The target is a bacterial DUF3224 domain-containing protein.

Target sequence: MQRIIGEFTVELTPQQDEKAMGRMLLSKAYSGDLSGNSFGQMLSVRTDEPGSAGYVAMETVTGSLAGKNGTFSLQHSGIMSRGEQQLTIVVVPDSATGELTGLYGNMQIQNVDGKHFYDFEYAFAK

Starting minibinder sequence: SSEKETREIARNILKNLPNLSPDMMYFILDFIKDDPMLARLMVEEAKKSPERKKILRILLEFAKDADFAKKMLKALR

Predicted starting complex, target first:
Amino acid sequence: MQRIIGEFTVELTPQQDEKAMGRMLLSKAYSGDLSGNSFGQMLSVRTDEPGSAGYVAMETVTGSLAGKNGTFSLQHSGIMSRGEQQLTIVVVPDSATGELTGLYGNMQIQNVDGKHFYDFEYAFAK
Amino acid sequence: SSEKETREIARNILKNLPNLSPDMMYFILDFIKDDPMLARLMVEEAKKSPERKKILRILLEFAKDADFAKKMLKALR
């Protein structure tokens, strides 16, 4: 598998729903060997226990990965349990198009000094 | 939750700040708004932390939109 690190910016736009669930629109700009833009949505639930919550998100990236053009989708699954976080971000199987066909992998993210970084580990099937 | 349990939650949140997604950070800010004991204990634990400057830099992104982030920035400077 290949591994790349780069920067992204993100914009979250809360949506007002009448149900006790959070929803946000997301928009990202990726820079580096993964470059492009994504759009997606998040759903979330906050609990009455401090530090315990969960969210899921879907986003579709349009752009370039190591010189290959296409689209692919990412699924986020995040939980926090009394302040302990677990977050997974994976390529949705068979979501990739164009030159990215067969893409699979996982992503980690970090906030370093107020900037957002990705660490993307990927490969191509067949 | 007891004060001891809430202090451990505060420590966990502070340890994980660099790895939090932006939406998880908004959850934390919401929890703190509704839980004065968690808010107090997060300030206390942040003051003891050798990572205090990193905590401040991460919170600056959200200070515009969150009263707690502003209060924590003031208390930690």

All structures and binding effects described here are computed, not measured.

Trial 1 makes L20S, and against the target this variant is predicted to perform better than the starting design. Leu20, in the binder loop between helices 1 and 2, rests against target Gln85. Serine hydrogen-bonds to that glutamine instead, and its backbone bonds to target Asn111. Either its polarity or its smaller size could suit these amide neighbours. The variant becomes the current lead.

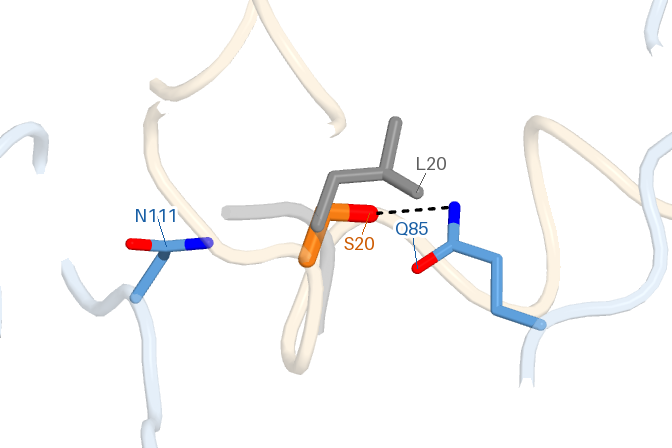
L20S with target Gln85 and Asn111, the old side chain in gray, the new one in orange and target residues in blue. These views use one predicted model apiece and draw its polar contacts as dashes; some don't hold up in repeat predictions, and the text doesn't count them.

Trial 2, D23E/I58N, is predicted to be a far stronger binder than the current lead. On binder helix 2, Glu23 keeps the aspartate's contacts with target Met42 and Tyr55, while its longer side chain reaches target Leu12 and forms a salt bridge with target Lys28. On helix 4, Ile58 lies against target Asn111, whereas Asn58 meets the target loop at Asp113 and Gly114. Both changes look reasonable, but they arrive together, so neither can take the credit. Both are carried forward.

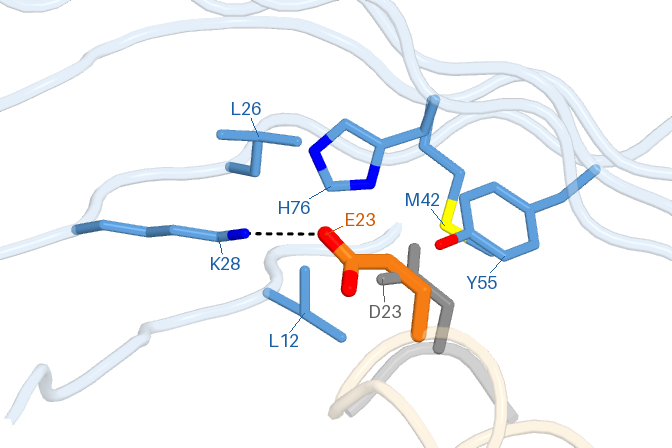
D23E among target Leu12, Lys28, Met42 and Tyr55.

In trial 3 the binder carries D30E and is expected to match the current lead. Asp30, on binder helix 2, forms a salt bridge with target Arg46, which glutamate only grazes. This particular bridge seems dispensable, perhaps because binder Asp34 can also pair with the arginine. Asp30 stays.

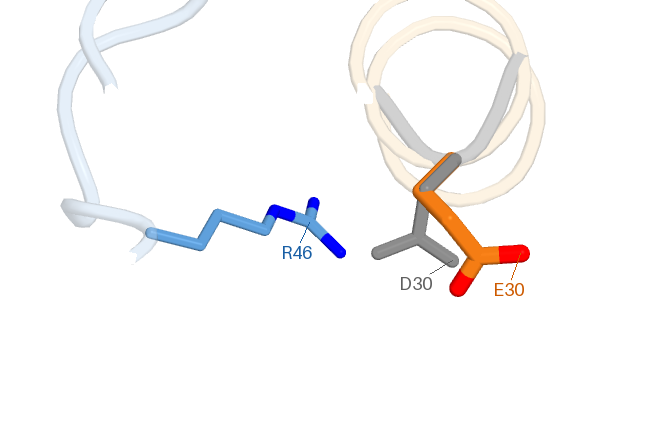
D30E beside target Arg46.

For I9Q/N58H, trial 4, the model expects binding to fall sharply. On binder helix 1, Gln9 retains the isoleucine's contacts with target Pro50 and Arg82 and adds a hydrogen bond to target Glu49. Binder His58 leaves target Asp113 and Gly114 for Asn111, and binder Asn16 and Asn19 lose hydrogen bonds to target Glu84 and Gln85. This trial alone cannot say which mutation is responsible, and neither is kept.

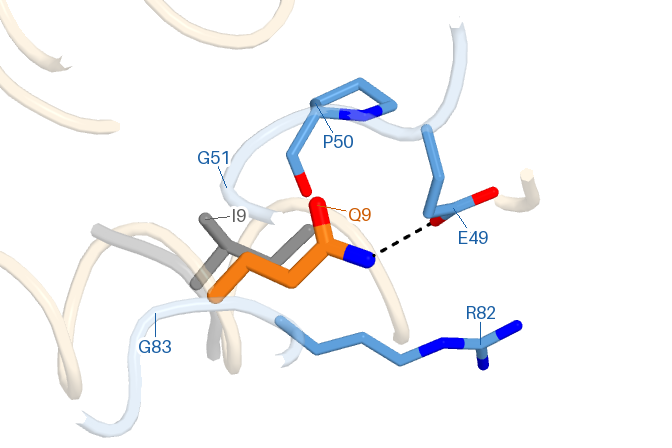
I9Q near target Glu49, Pro50 and Arg82.

Trial 5 is P18V, and its predicted effect on binding is likely neutral. Pro18, in the binder loop after helix 1, makes a backbone-to-backbone hydrogen bond with target Asn111. Valine preserves it and adds further backbone bonding to the same residue. A contact made through the main chain plausibly explains why the side chain can change. The current lead keeps proline.

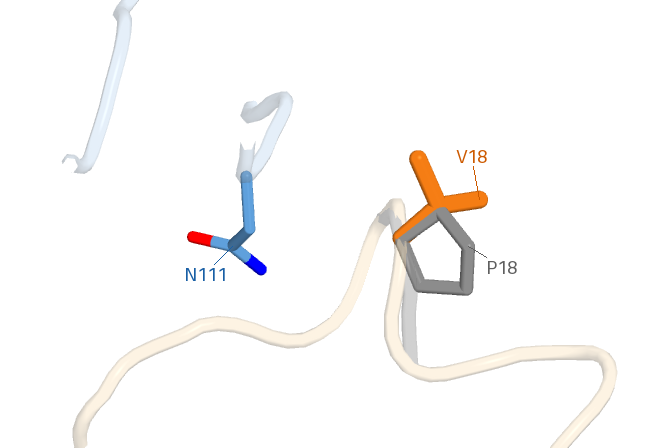
P18V next to target Asn111.

F62Q, applied in trial 6, yields a binder predicted to be equivalent to the current lead. Phe62 on binder helix 4 leans on target His116, while glutamine hardly reaches it. The aromatic contact apparently contributes little in this design, and the mutation is not adopted.

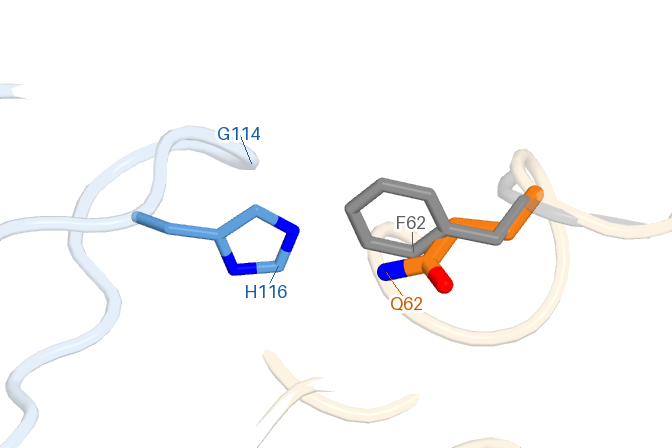
F62Q with target Gly114 and His116.

In trial 7, the N19W variant is predicted to perform far worse against the target than the current lead. Binder loop residue Asn19 hydrogen-bonds through its side chain to the backbone of target Ile109, and through its own backbone to target Gln85. With tryptophan, the binder cannot be placed reliably, so there are no new contacts to interpret. A reasonable guess is that the large indole does not fit where the loop approaches the target's strands. Asn19 is retained.

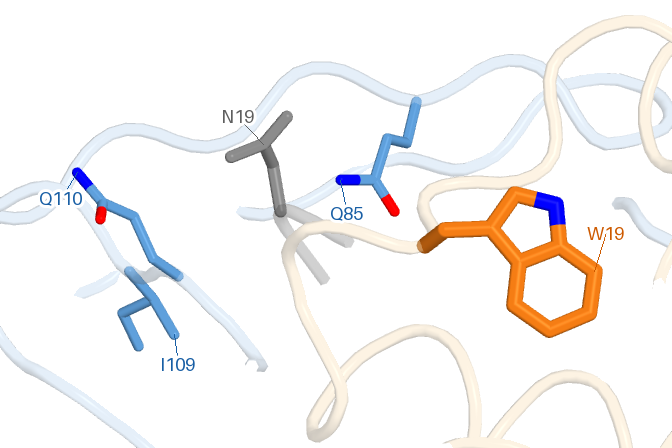
N19W laid onto the earlier design's pose, with target Gln85, Ile109 and Gln110.

As a variant of the current lead, trial 8's N12R is modelled as an equally effective binder. Asn12, on binder helix 1, hydrogen-bonds to the backbone of target Arg82 and sits against target Gly83 and Glu84. Arginine does the same and adds a salt bridge to Glu84. Exposed charge pairs often gain little over their interactions with water, which may be the case here. The mutation is set aside.

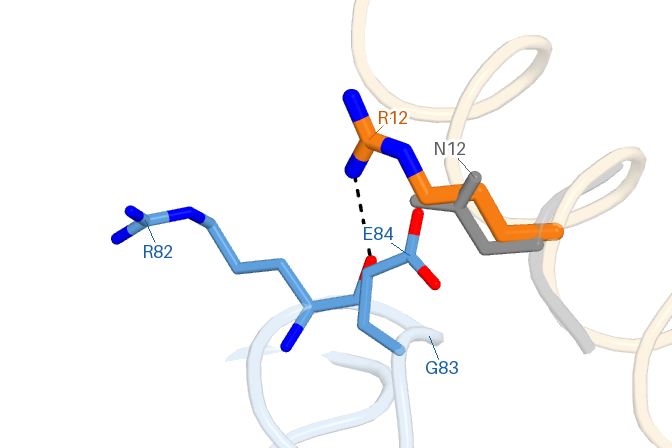
N12R alongside target Arg82, Gly83 and Glu84.

Trial 9 gives the binder I13L, which matches the current lead in predicted binding. Ile13 on helix 1 only brushes target Gly83, and leucine makes fuller contact. Glycine offers little surface to bury, so the closer fit may be worth little. Ile13 remains.

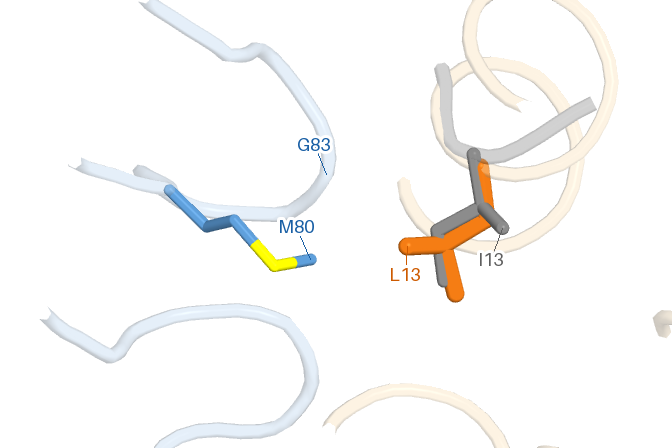
I13L near target Met80 and Gly83.

For D35N in trial 10, the model expects binding to hold. This residue lies in the binder loop after helix 2 and scarcely meets target Pro50 as either aspartate or asparagine. Its charge appears unimportant at the rim of the interface, and the current lead is unchanged.

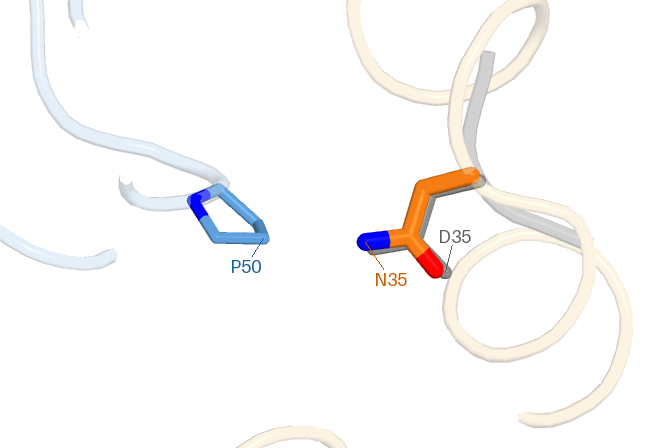
D35N beside target Pro50.

Trial 11 is S20A, whose computed binding outlook is likely neutral. Alanine in this binder loop loses serine's hydrogen bond to target Gln85 but keeps the backbone bond to target Asn111. This helps interpret trial 1: since the hydroxyl is expendable, the gain probably came from replacing leucine with something small enough to let the backbone settle against the target. Ser20 stays.

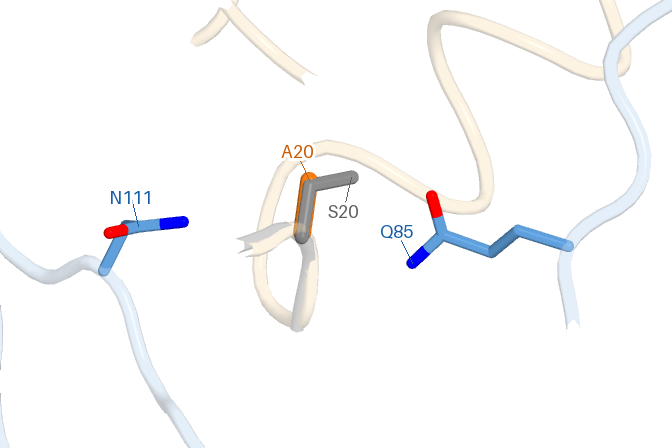
S20A with target Gln85 and Asn111.

N12E/E23Y, applied in trial 12, is predicted to yield a looser binder than the current lead. Binder Glu12 loses the hydrogen bond to the backbone of target Arg82 and puts a negative charge near target Glu84. Binder Tyr23 gains contacts with target Leu26 and His76 but gives up the salt bridge to target Lys28. Either electrostatic change could outweigh the added packing, and the pair is dropped.

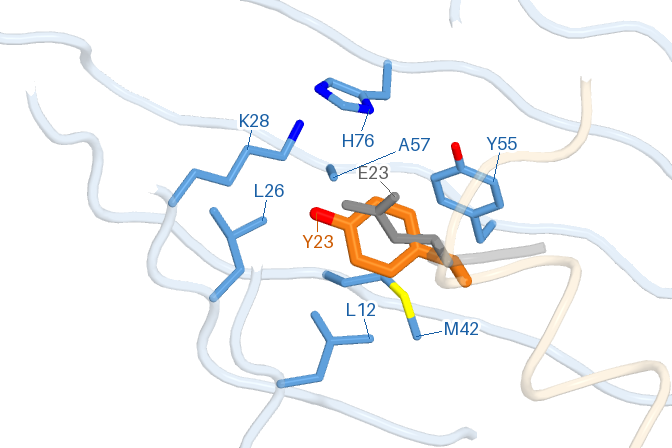
E23Y among target Leu12, Leu26, Lys28, Met42, Tyr55 and His76.

Trial 13 makes N58H alone, and the variant is predicted to perform far worse than the current lead. On binder helix 4, histidine trades asparagine's contacts with target Asp113 and Gly114 for Asn111 and Val112. The effects spread: binder Asn16 and Asn19 lose hydrogen bonds, as in trial 4, and binder Glu23 loses its salt bridge. The ring may be nudging the whole binder out of position. N58H is thus enough to account for trial 4, although the effect of I9Q alone remains unknown. Asn58 is retained.

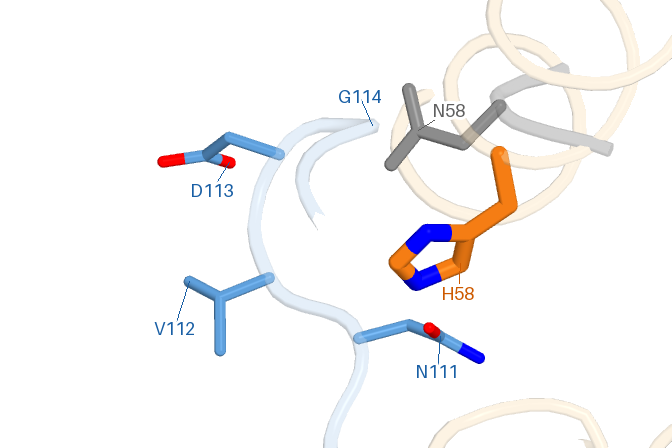
N58H with target Asn111, Val112, Asp113 and Gly114.

Trial 14, S1L/N12G, is expected to be a weaker binder than the current lead. At the binder's N-terminus, leucine lies against target Glu49 and Pro50, where serine made only glancing contact with Glu49. Binder Gly12 loses the bond to the backbone of target Arg82 and most contact with target Gly83 and Glu84. Glycine also tends to destabilize helices, making it the likelier cause, but the mutations are not tested separately. Neither is kept.

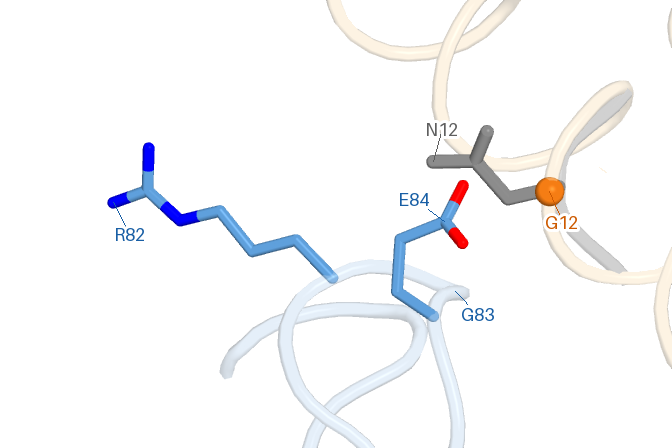
N12G alongside target Arg82, Gly83 and Glu84.

In trial 15 the binder carries F27I and is predicted to outperform the current lead. Phe27, on binder helix 2, spans target Met42, Ser44, Ala53, Gly54, Tyr55 and Met80. Isoleucine keeps only Met42, Ser44 and Tyr55. Elsewhere, binder Phe62 gains contact with target Val10, and binder Glu23 comes near the like charge of target Glu59. These contacts do not readily explain the gain, though a compact hydrophobic side chain may sit more comfortably on the target's strands. F27I joins the current lead.

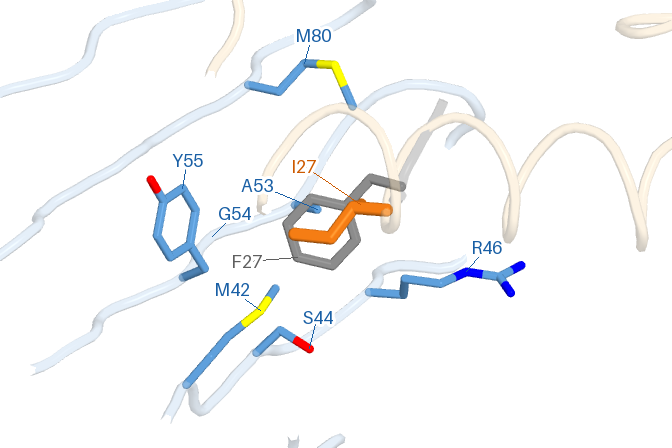
F27I with target Met42, Ser44, Ala53, Gly54, Tyr55 and Met80.

For N16T/F31Y, trial 16, the model expects binding to hold steady. On binder helix 1, Thr16 keeps the bond to the backbone of target Gly83 and swaps a hydrogen bond with target Glu84 for one with Gln85. On helix 2, Tyr31 preserves most of phenylalanine's packing and bonds to the backbone of target Thr47, Glu49 and Ser52. Meanwhile, binder Lys15 loses its salt bridge to target Glu84. The mutations may offset each other or may each be neutral, and they are not carried forward.

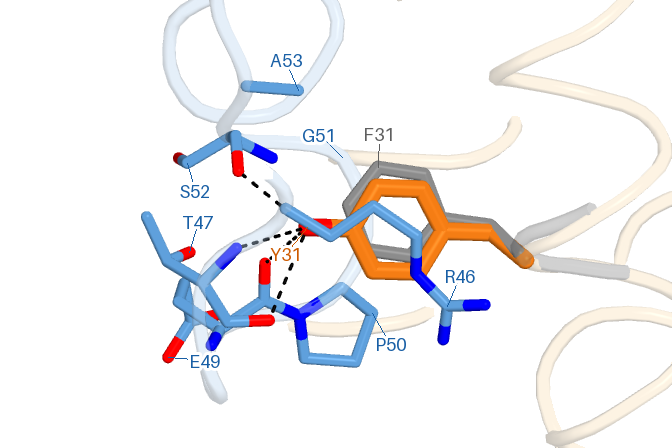
F31Y with target Arg46, Thr47, Glu49, Pro50, Gly51 and Ser52.

Trial 17 is I28K, and the predicted outlook for binding is likely neutral. Ile28 on binder helix 2 touches target Met80. Lysine maintains that contact, presumably through its hydrocarbon stem, and hydrogen-bonds to target Gln85. However, binder Met24 and Phe31 lose contact with target Met80, which may cancel any benefit. Ile28 stays.

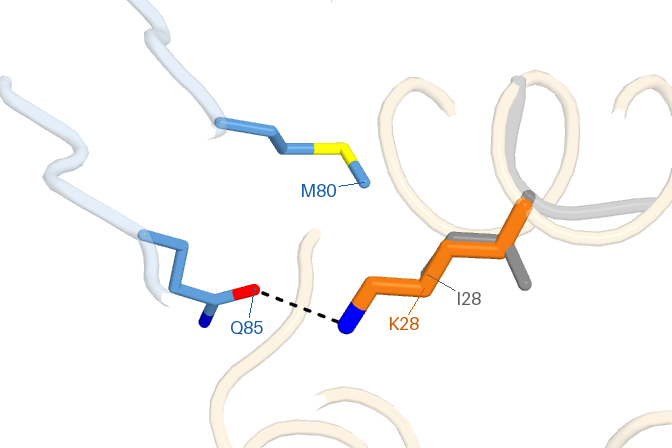
I28K near target Met80 and Gln85.

The best design overall is the one from trial 15, L20S/D23E/F27I/I58N. It is predicted to bind far better than the start, and its interface is modelled with confidence.

Final sequence: SSEKETREIARNILKNLPNSSPEMMYIILDFIKDDPMLARLMVEEAKKSPERKKILRNLLEFAKDADFAKKMLKALR

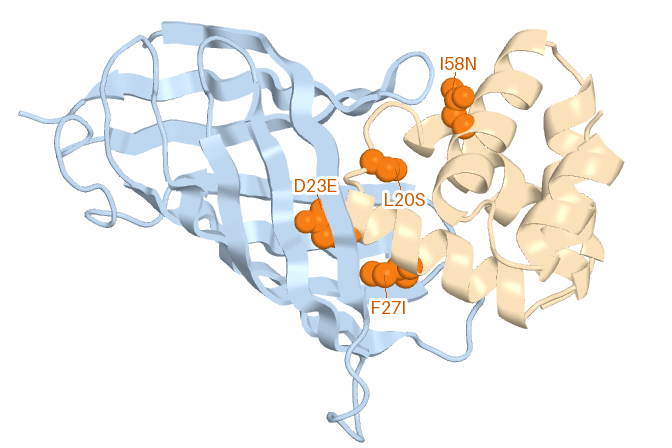
The whole final complex, with the target in pale blue, the binder in pale orange and side chains that differ from the start as orange spheres.

The predictions favor a binder whose helix 2 lays hydrophobic side chains across the target's strands. Binder Met24, Ile27, Ile28 and Phe31 cover the surface around target Met42, Tyr55 and Met80, with isoleucine preferred to phenylalanine at position 27. Glutamate at binder position 23 pairs with target Lys28, though its support comes only from paired mutations.

Around this core, the predictions favor compact residues: serine or alanine at binder position 20, and asparagine at positions 19 and 58. At binder position 12, asparagine and arginine serve equally, and both can donate a hydrogen bond to the backbone of target Arg82.

The clearest things to avoid on the binder are tryptophan at 19 and histidine at 58, followed by leucine at 20. Glutamate or glycine at 12 and tyrosine at 23 are suspect, but were never tested alone. Extra hydrogen bonds or salt bridges often leave predicted binding unchanged, so a side chain's fit appears to be a better guide than the contacts it adds.